Nanobody side chains against a Flavobacteriaceae Arm DNA-binding domain

The target, an Arm DNA-binding domain-containing protein from Flavobacteriaceae, possibly shown as a single domain: MTIMRTSNTFSVLFWVDPKREVNHHVMIYARITVNQKRVLVSLKQKISIDLWDFQKRRAKGSSTKAKQINHYLDSVKARFFHCYQELTSKGKKLQES

The starting nanobody: QVQLQESGGGLVQAGGSLRVSCAASGRLSSFFAVAWFRQAPGKEREFLAAMEQDGLTDYGDSVRGRFTISRDYAKNSVDLQLDGLRPEDTAVYYCAATYSGFNIRSPDRYDYWGQGTQVTVSS

The predicted pose of the binder on its target:
Amino acid sequence: MTIMRTSNTFSVLFWVDPKREVNHHVMIYARITVNQKRVLVSLKQKISIDLWDFQKRRAKGSSTKAKQINHYLDSVKARFFHCYQELTSKGKKLQES
Amino acid sequence: QVQLQESGGGLVQAGGSLRVSCAASGRLSSFFAVAWFRQAPGKEREFLAAMEQDGLTDYGDSVRGRFTISRDYAKNSVDLQLDGLRPEDTAVYYCAATYSGFNIRSPDRYDYWGQGTQVTVSS
Repeated sequence: MTIMRTSNTFSVLFWVDPKREVNHHVMIYARITVNQKRVLVSLKQKISIDLWDFQKRRAKGSSTKAKQINHYLDSVKARFFHCYQELTSKGKKLQES
Repeated sequence: QVQLQESGGGLVQAGGSLRVSCAASGRLSSFFAVAWFRQAPGKEREFLAAMEQDGLTDYGDSVRGRFTISRDYAKNSVDLQLDGLRPEDTAVYYCAATYSGFNIRSPDRYDYWGQGTQVTVSS
């Protein structure tokens, strides 16, 4: 177990904006937070507003469409986390050299 | 459909403290952000603080270090602790909520508002 004195944080928050609904669909966005700095990213993926679970921040239920969307969201989280890990590793090398 | 209700306002002397609370008929945790604003007579609504869905907070410059926003999941509330109060903090304090992650400091981004609670700080 490693105790870190300067906290490095990473999180991804998925959300949709009901006021931007077009034909009952909304765009899914991600808020990425790295050490309190926030970046907004459009995922270029739409979802029926009725399918979105606002509390869980993913698609509702177990339909084929819901599973496809949720699998996509999981893959997005994994890719951003991988990028974060690579940049943090490179940053440590530069600081120590 | 979601109704917000503020409470905890009142009269307090300068240097004093108050806690204002925002309760809702639906789950506040479903919103991207729940925020506090205030409005003094003749002035525009001023952003004070926001609690984002993942627990991150944001504070307006005029209140940073004096006000603290917190969430109580058991009570389904978002509270604002007001410390070091000054007469210029006198205003109606409003709770607001939004599903949008765009520009959460702007009152225009909020679709759900409470009726407000009066805070009056005497000198």

The target's site has a strand surface (Ser11, Leu13, Trp15, Tyr29, Arg31, Thr33, Arg38, Leu40) and flanking loops (Val16 to Arg20, Phe54, Gln55, Arg57), mixing nonpolar patches with mostly positive charges. All structures and binding outcomes here are computed predictions, not laboratory measurements. Numbering runs sequentially along each chain, without an antibody scheme. Every swap is in the binder and is made on the parent, the best design so far.

Trial 1. Glu52Asp/Ser100Tyr. In CDR2, Glu52 forms salt bridges with target Arg31 and Arg38; in CDR3, Ser100 hydrogen-bonds to target Asp17. Predicted binding is far weaker. The variant has no reliable placement on the target. A bulky ring may not fit the serine's spot, but the swaps cannot be judged separately.

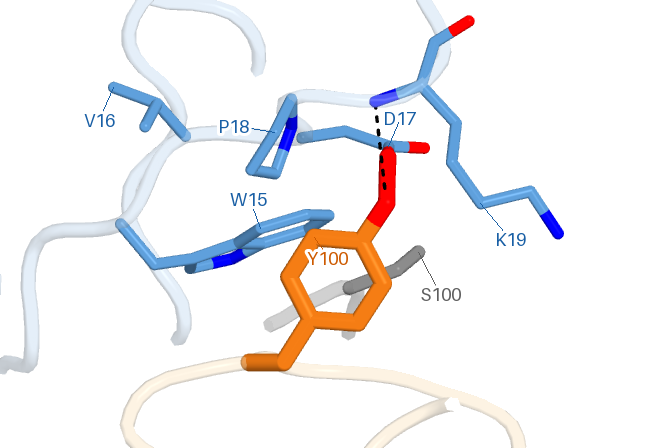
Ser100Tyr near target Trp15 to Lys19, with the old side chain gray, the new one orange and target residues blue. The close-ups each come from a single predicted structure, whose polar contacts are dashed; the description keeps to bonds found in a majority of the models.

Trial 2. Ser30Ile/Arg109Asn. Ser30 in CDR1 rests against target Gln55. Arg109 in CDR3 pairs with target Asp17 but lies near the like charge of target Arg20. The predicted effect is positive, and this becomes the parent. Ile30 grazes target Phe54 and Gln55, while Asn109 makes a backbone hydrogen bond with target Lys19. Added nonpolar surface, relief of repulsion, or both may explain the gain.

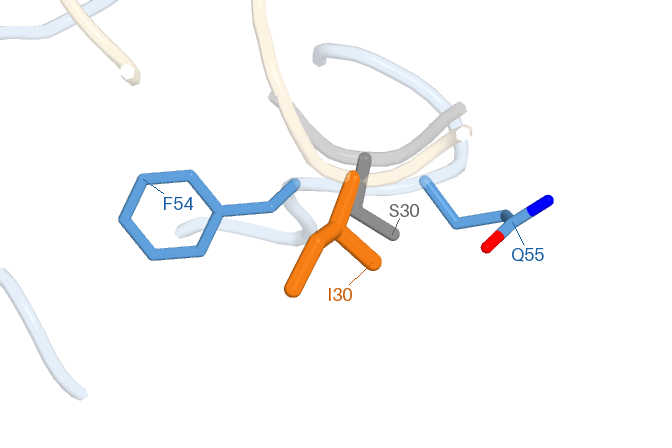
Ser30Ile beside target Phe54 and Gln55.

Trial 3. Ser29Ala/Glu52Lys/Asp58Glu. Ser29 in CDR1 hydrogen-bonds to target Gln55, Glu52 bridges target Arg31 and Arg38, and Asp58 in CDR2 just reaches Arg38. This is a far poorer predicted binder, with no dependable bound structure. A lysine facing arginines is the obvious suspect, though losing the serine's hydroxyl could also matter.

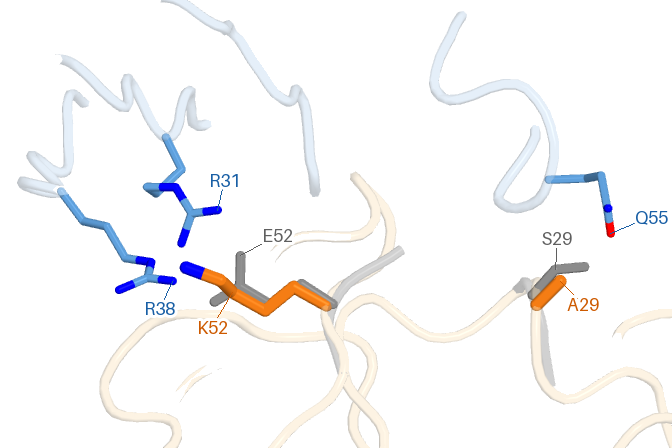
Ser29Ala/Glu52Lys overlaid on the parent's pose, with target Arg31, Arg38 and Gln55.

Trial 4. Glu52Asp/Gln53Val/Asp108Lys. Glu52 pairs with target Arg31 and Arg38, Gln53 in CDR2 hydrogen-bonds to target Arg57, and Asp108 in CDR3 brushes target Lys19. Predicted binding is stronger, so all three swaps pass into the parent. Asp52 keeps the bridge to Arg31, Val53 lies against target Leu13, and Lys108 gains a backbone hydrogen bond with Lys19. Binder Ile30 also settles onto target Phe54. Better nonpolar contact is plausible, but no swap earns individual credit. Since Asp52 is tolerated here, Tyr100 looks the likelier problem in trial 1.

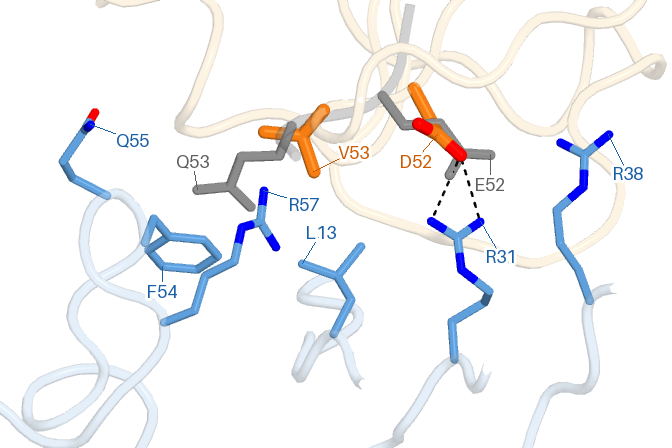
Gln53Val/Glu52Asp with target Leu13, Arg31, Arg38, Phe54, Gln55 and Arg57.

Trial 5. Tyr99Phe. The CDR3 tyrosine sits against target Pro18 and Phe54. Predicted binding is essentially unchanged, and the parent keeps tyrosine. Phenylalanine makes the same contacts, suggesting that the ring does the work and the hydroxyl adds little.

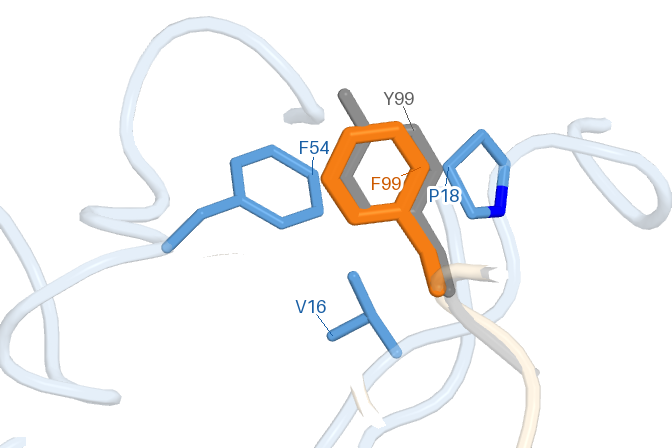
Tyr99Phe near target Val16, Pro18 and Phe54.

Trial 6. Gly101Tyr. This CDR3 glycine lightly contacts target Trp15 and Leu40. The predicted effect is strongly negative. Tyr101 reaches target Trp15, Arg31 and Arg38, hydrogen-bonding to the last, but binder Thr57 loses its backbone hydrogen bond with Arg38. Despite its new contacts, the ring probably disturbs an already close fit.

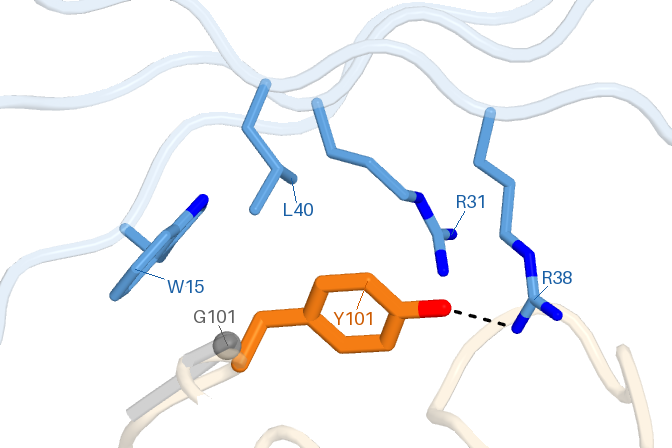
Gly101Tyr among target Trp15, Arg31, Arg38 and Leu40.

Trial 7. Tyr99Pro/Ser100Arg. Tyr99 covers target Pro18 and Phe54, and Ser100 bonds to target Asp17. Predicted binding becomes much weaker, and the complex cannot be modelled with confidence. Proline removes the aromatic surface and constrains the backbone, while arginine may be too long despite a charge that complements Asp17. Either could be responsible.

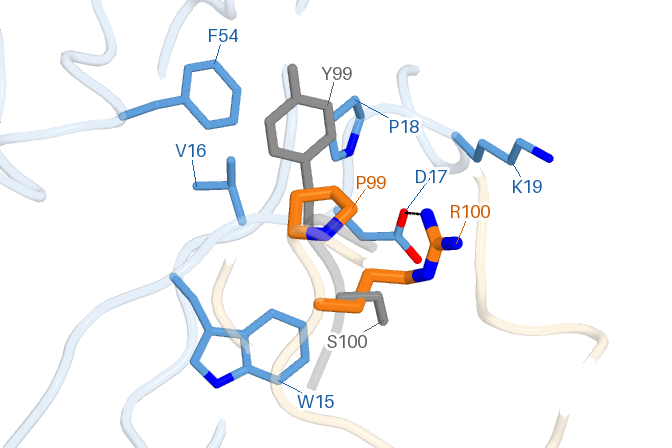
Tyr99Pro/Ser100Arg with target Trp15 to Lys19 and Phe54.

Trial 8. Gly101Thr. The glycine again starts at the edge of target Trp15 and Leu40. The threonine variant is a much poorer predicted binder and finds no settled position. With both a large and a modest side chain disfavored, the loop may need glycine's small size or its backbone freedom.

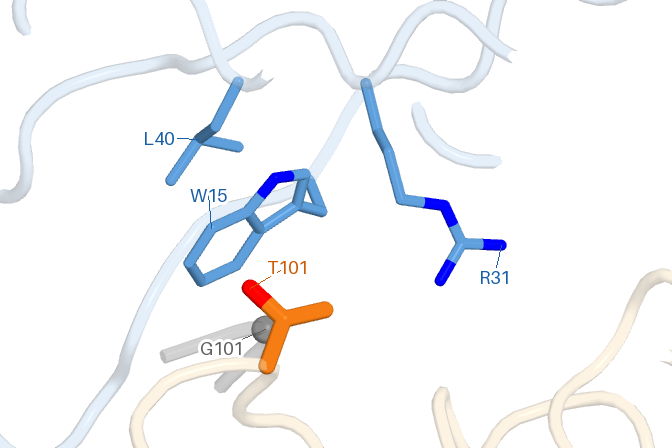
Gly101Thr near target Trp15, Arg31 and Leu40.

Trial 9. Tyr99Asn/Phe102Leu. Tyr99 lies on target Pro18 and Phe54; Phe102, also in CDR3, nestles among target Trp15, Arg20, Tyr29 and Leu40. The pair has a large negative predicted effect, leaving the binding geometry uncertain. Removing both rings probably costs much of the loop's nonpolar contact, though their shares are unknown.

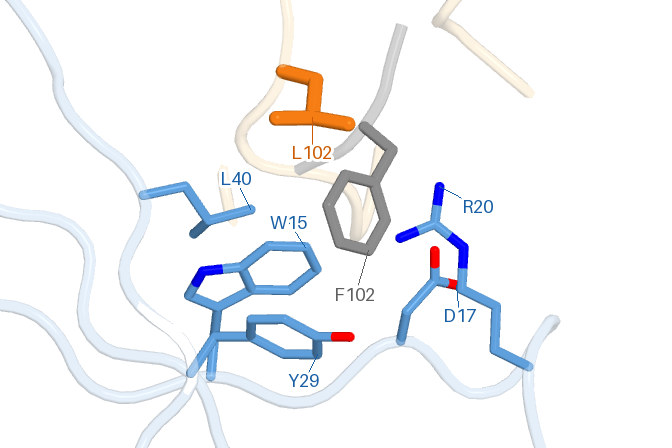
Phe102Leu among target Trp15, Asp17, Arg20, Tyr29 and Leu40.

Trial 10. Arg27Asn. The CDR1 arginine leans on target Gln55. The predicted effect is neutral, and the swap is not kept. Asparagine only skims Gln55, so this contact seems to contribute little.

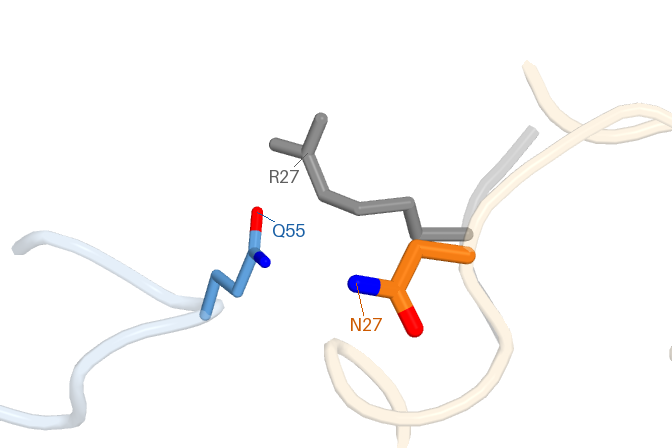
Arg27Asn beside target Gln55.

Trial 11. Phe31Trp/Asn109Phe. Phe31 in CDR1 makes a backbone hydrogen bond with target Arg57, and Asn109 has only slight contact with target Lys19 in this parent. Predicted binding is far weaker. Trp31 keeps the backbone bond, and Phe109 just meets target Arg20. These small contact changes do not explain the loss.

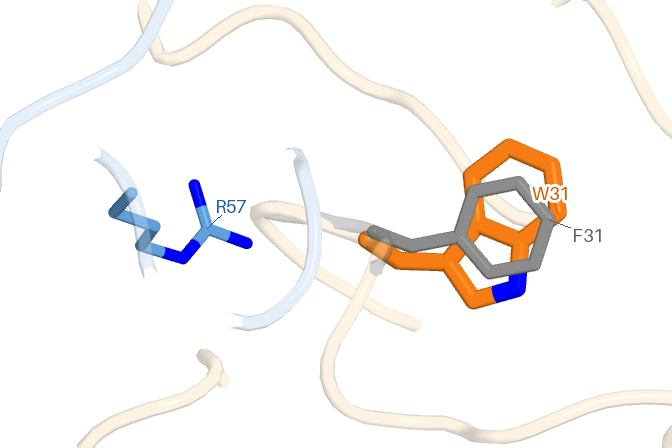
Phe31Trp beside target Arg57.

Trial 12. Ile30Ser/Val53Gln/Asn109Arg restores three starting residues. Ile30 contacts target Phe54 and Gln55, Val53 contacts target Leu13, and Asn109 grazes target Lys19. The result is a far poorer predicted binder. Ser30 and Gln53 still touch the target, but Arg109 again approaches target Arg20, now without a bridge to target Asp17. Binder Ser29 and Phe31 lose their backbone bonds with target Arg57. Repulsion and a shifted CDR1 may both contribute, and the result supports the parent's residues only as a group.

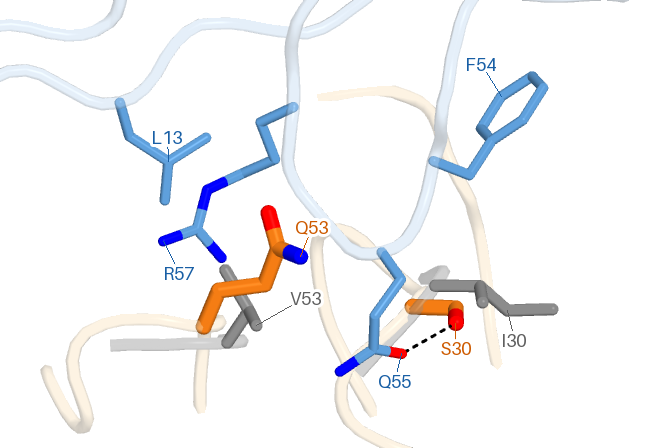
Val53Gln/Ile30Ser with target Leu13, Phe54, Gln55 and Arg57.

Trial 13. Tyr110Asp. This CDR3 tyrosine makes marginal contact with target Lys19. The predicted effect is sharply negative. Asp110 lies against Lys19 and makes a backbone hydrogen bond with it, but binder Lys108 loses its own bond there and binder Asp111 no longer rests against that lysine. The tyrosine may support the loop's shape, which a nearby opposite charge does not make up for.

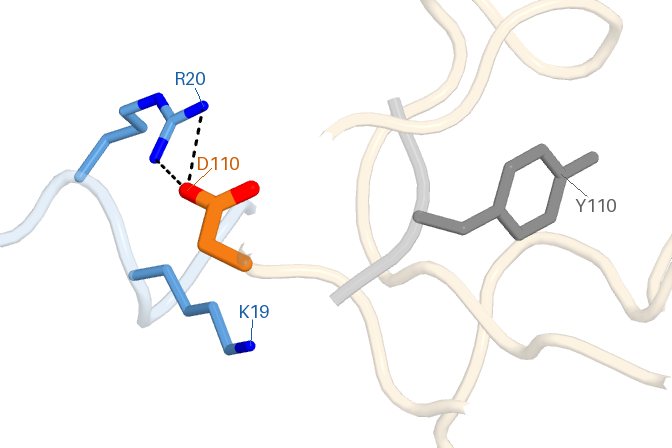
Tyr110Asp near target Lys19 and Arg20, with the parent overlaid on the variant's pose.

Trial 14. Ser29Met/Gly101Ser. Ser29 hydrogen-bonds to target Gln55 and makes a backbone bond with target Arg57; Gly101 skirts target Trp15 and Leu40. Much weaker binding is predicted, with no trustworthy docking arrangement. This fits a need for glycine at 101, but methionine also removes a bonding hydroxyl, so the cause remains open.

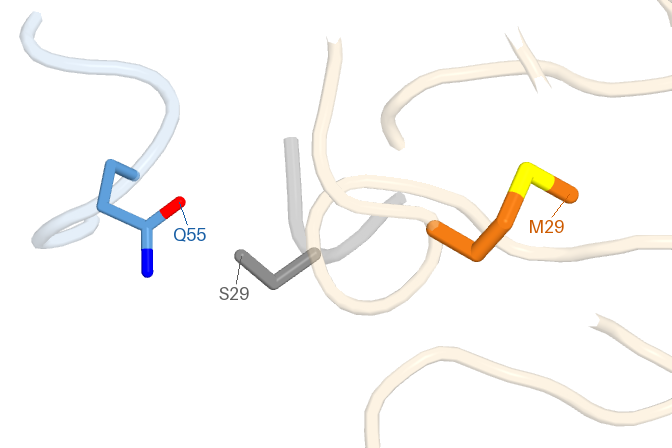
Ser29Met overlaid on the parent's pose, beside target Gln55.

Trial 15. Ser100His. The serine sits against target Asp17 and hydrogen-bonds to it. On its own, this swap makes a far poorer predicted binder whose placement is unresolved. Histidine can donate a hydrogen bond, but like tyrosine and arginine it is probably too large to reproduce serine's geometry.

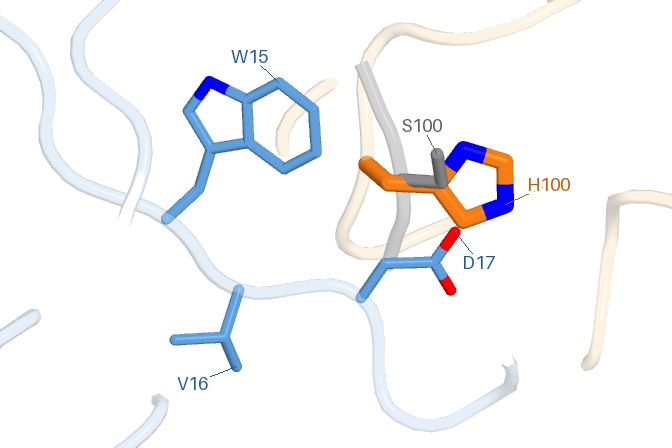
Ser100His near target Trp15, Val16 and Asp17.

Trial 16. Leu56Pro. The CDR2 leucine lies along target Arg38. Predicted binding is weaker, though less drastically than in the preceding trial. Proline hardly reaches Arg38. Binder Asp52 gains a salt bridge to that arginine, but binder Thr57 loses its backbone bond there, and binder Phe102 leaves target Leu40. Lost leucine surface and a more constrained backbone are plausible causes.

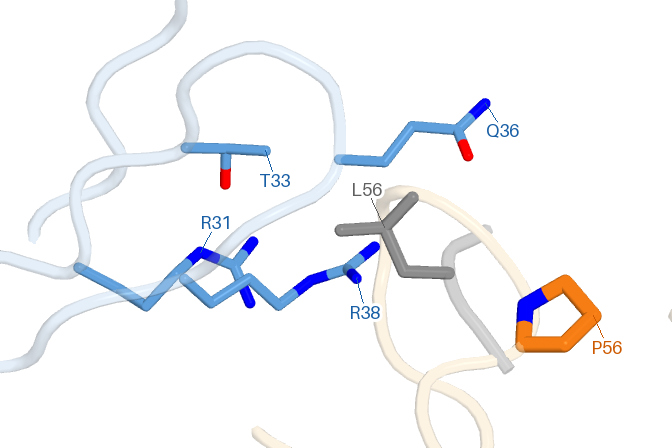
Leu56Pro with target Arg31, Thr33, Gln36 and Arg38.

Trial 17. Arg105Leu. This CDR3 arginine has no persistent contact with the target. The variant is a better predicted binder and becomes the parent. Leucine makes no lasting contact either, but binder Asp58 gains a salt bridge to target Arg38. The benefit seems indirect, perhaps from removing positive charge opposite a basic surface or from adjusting the loop.

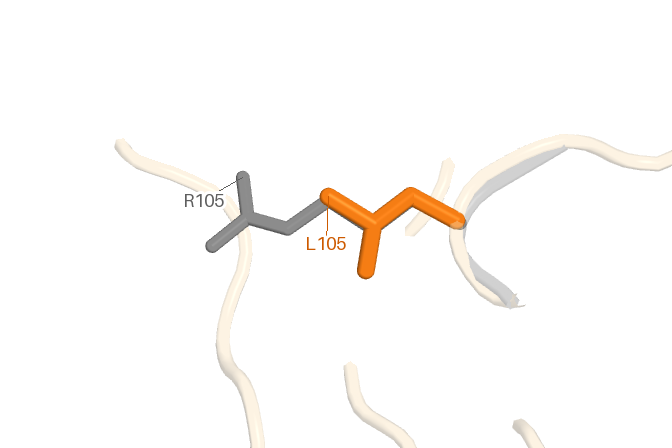
Arg105Leu, with no target residue close enough to be drawn.

Trial 18. Ser100His, now alongside Leu105. The serine still hydrogen-bonds to target Asp17. The predicted effect is again strongly negative. This time the model places histidine against target Trp15 and Asp17, but without the hydrogen bond. New contacts elsewhere, including binder Asp54 with target Ser11 and Leu13, do not compensate. A small donor appears to suit this position best.

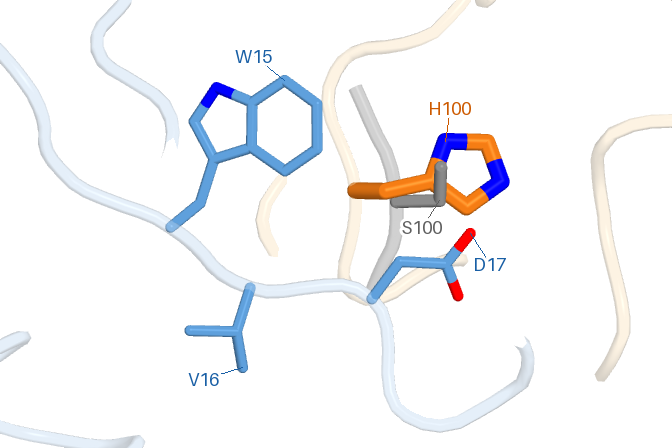
Ser100His in the Leu105 background, near target Trp15, Val16 and Asp17.

The best design comes from trial 17 and carries Ser30Ile/Glu52Asp/Gln53Val/Arg105Leu/Asp108Lys/Arg109Asn. Its predicted binding is far stronger than the start's, and its interface is modelled with confidence.

Final sequence: QVQLQESGGGLVQAGGSLRVSCAASGRLSIFFAVAWFRQAPGKEREFLAAMDVDGLTDYGDSVRGRFTISRDYAKNSVDLQLDGLRPEDTAVYYCAATYSGFNILSPKNYDYWGQGTQVTVSS

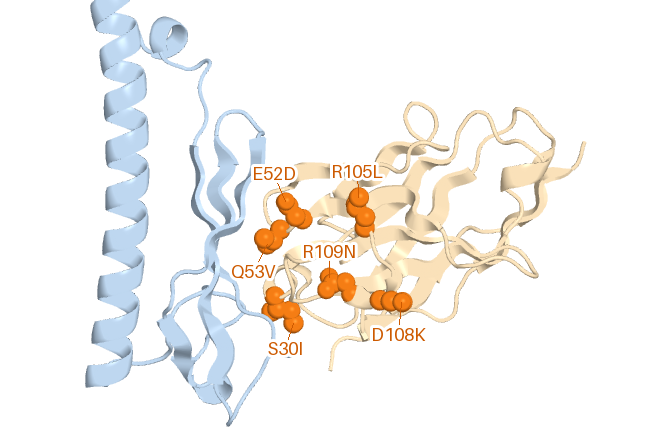
The final complex, with the target pale blue, the binder pale orange and side chains that differ from the start as orange spheres.

For this target, the predictions favor aromatic side chains in CDR3: Tyr or Phe at 99 against target Pro18 and Phe54, and Phe102 by target Trp15, Arg20, Tyr29 and Leu40. Between them, they favor the compact Ser100, bonded to target Asp17, and Gly101. Binder Phe32, never varied, also covers target Leu13, Trp15 and Arg31.

Around this core, the favored design puts nonpolar Ile30 at target Phe54, Val53 at target Leu13, and Leu56 along target Thr33 and Arg38, although the first two were tested only in combinations. Acids answer the target's positive charges: binder Asp52 and Asp54 pair with Arg31, Asp58 with Arg38, and Asp111 with Lys19. Binder Ser29 bonds to target Gln55, and backbone bonds tie binder 29 and 31 to target Arg57 and binder 108 and 109 to target Lys19.

The predictions argue against enlarging binder 100 or 101, proline at 56, and aspartate in place of Tyr110. They prefer leucine to arginine at 105 and, less certainly, disfavor positive charge at 52 and 109, close to the target's arginines.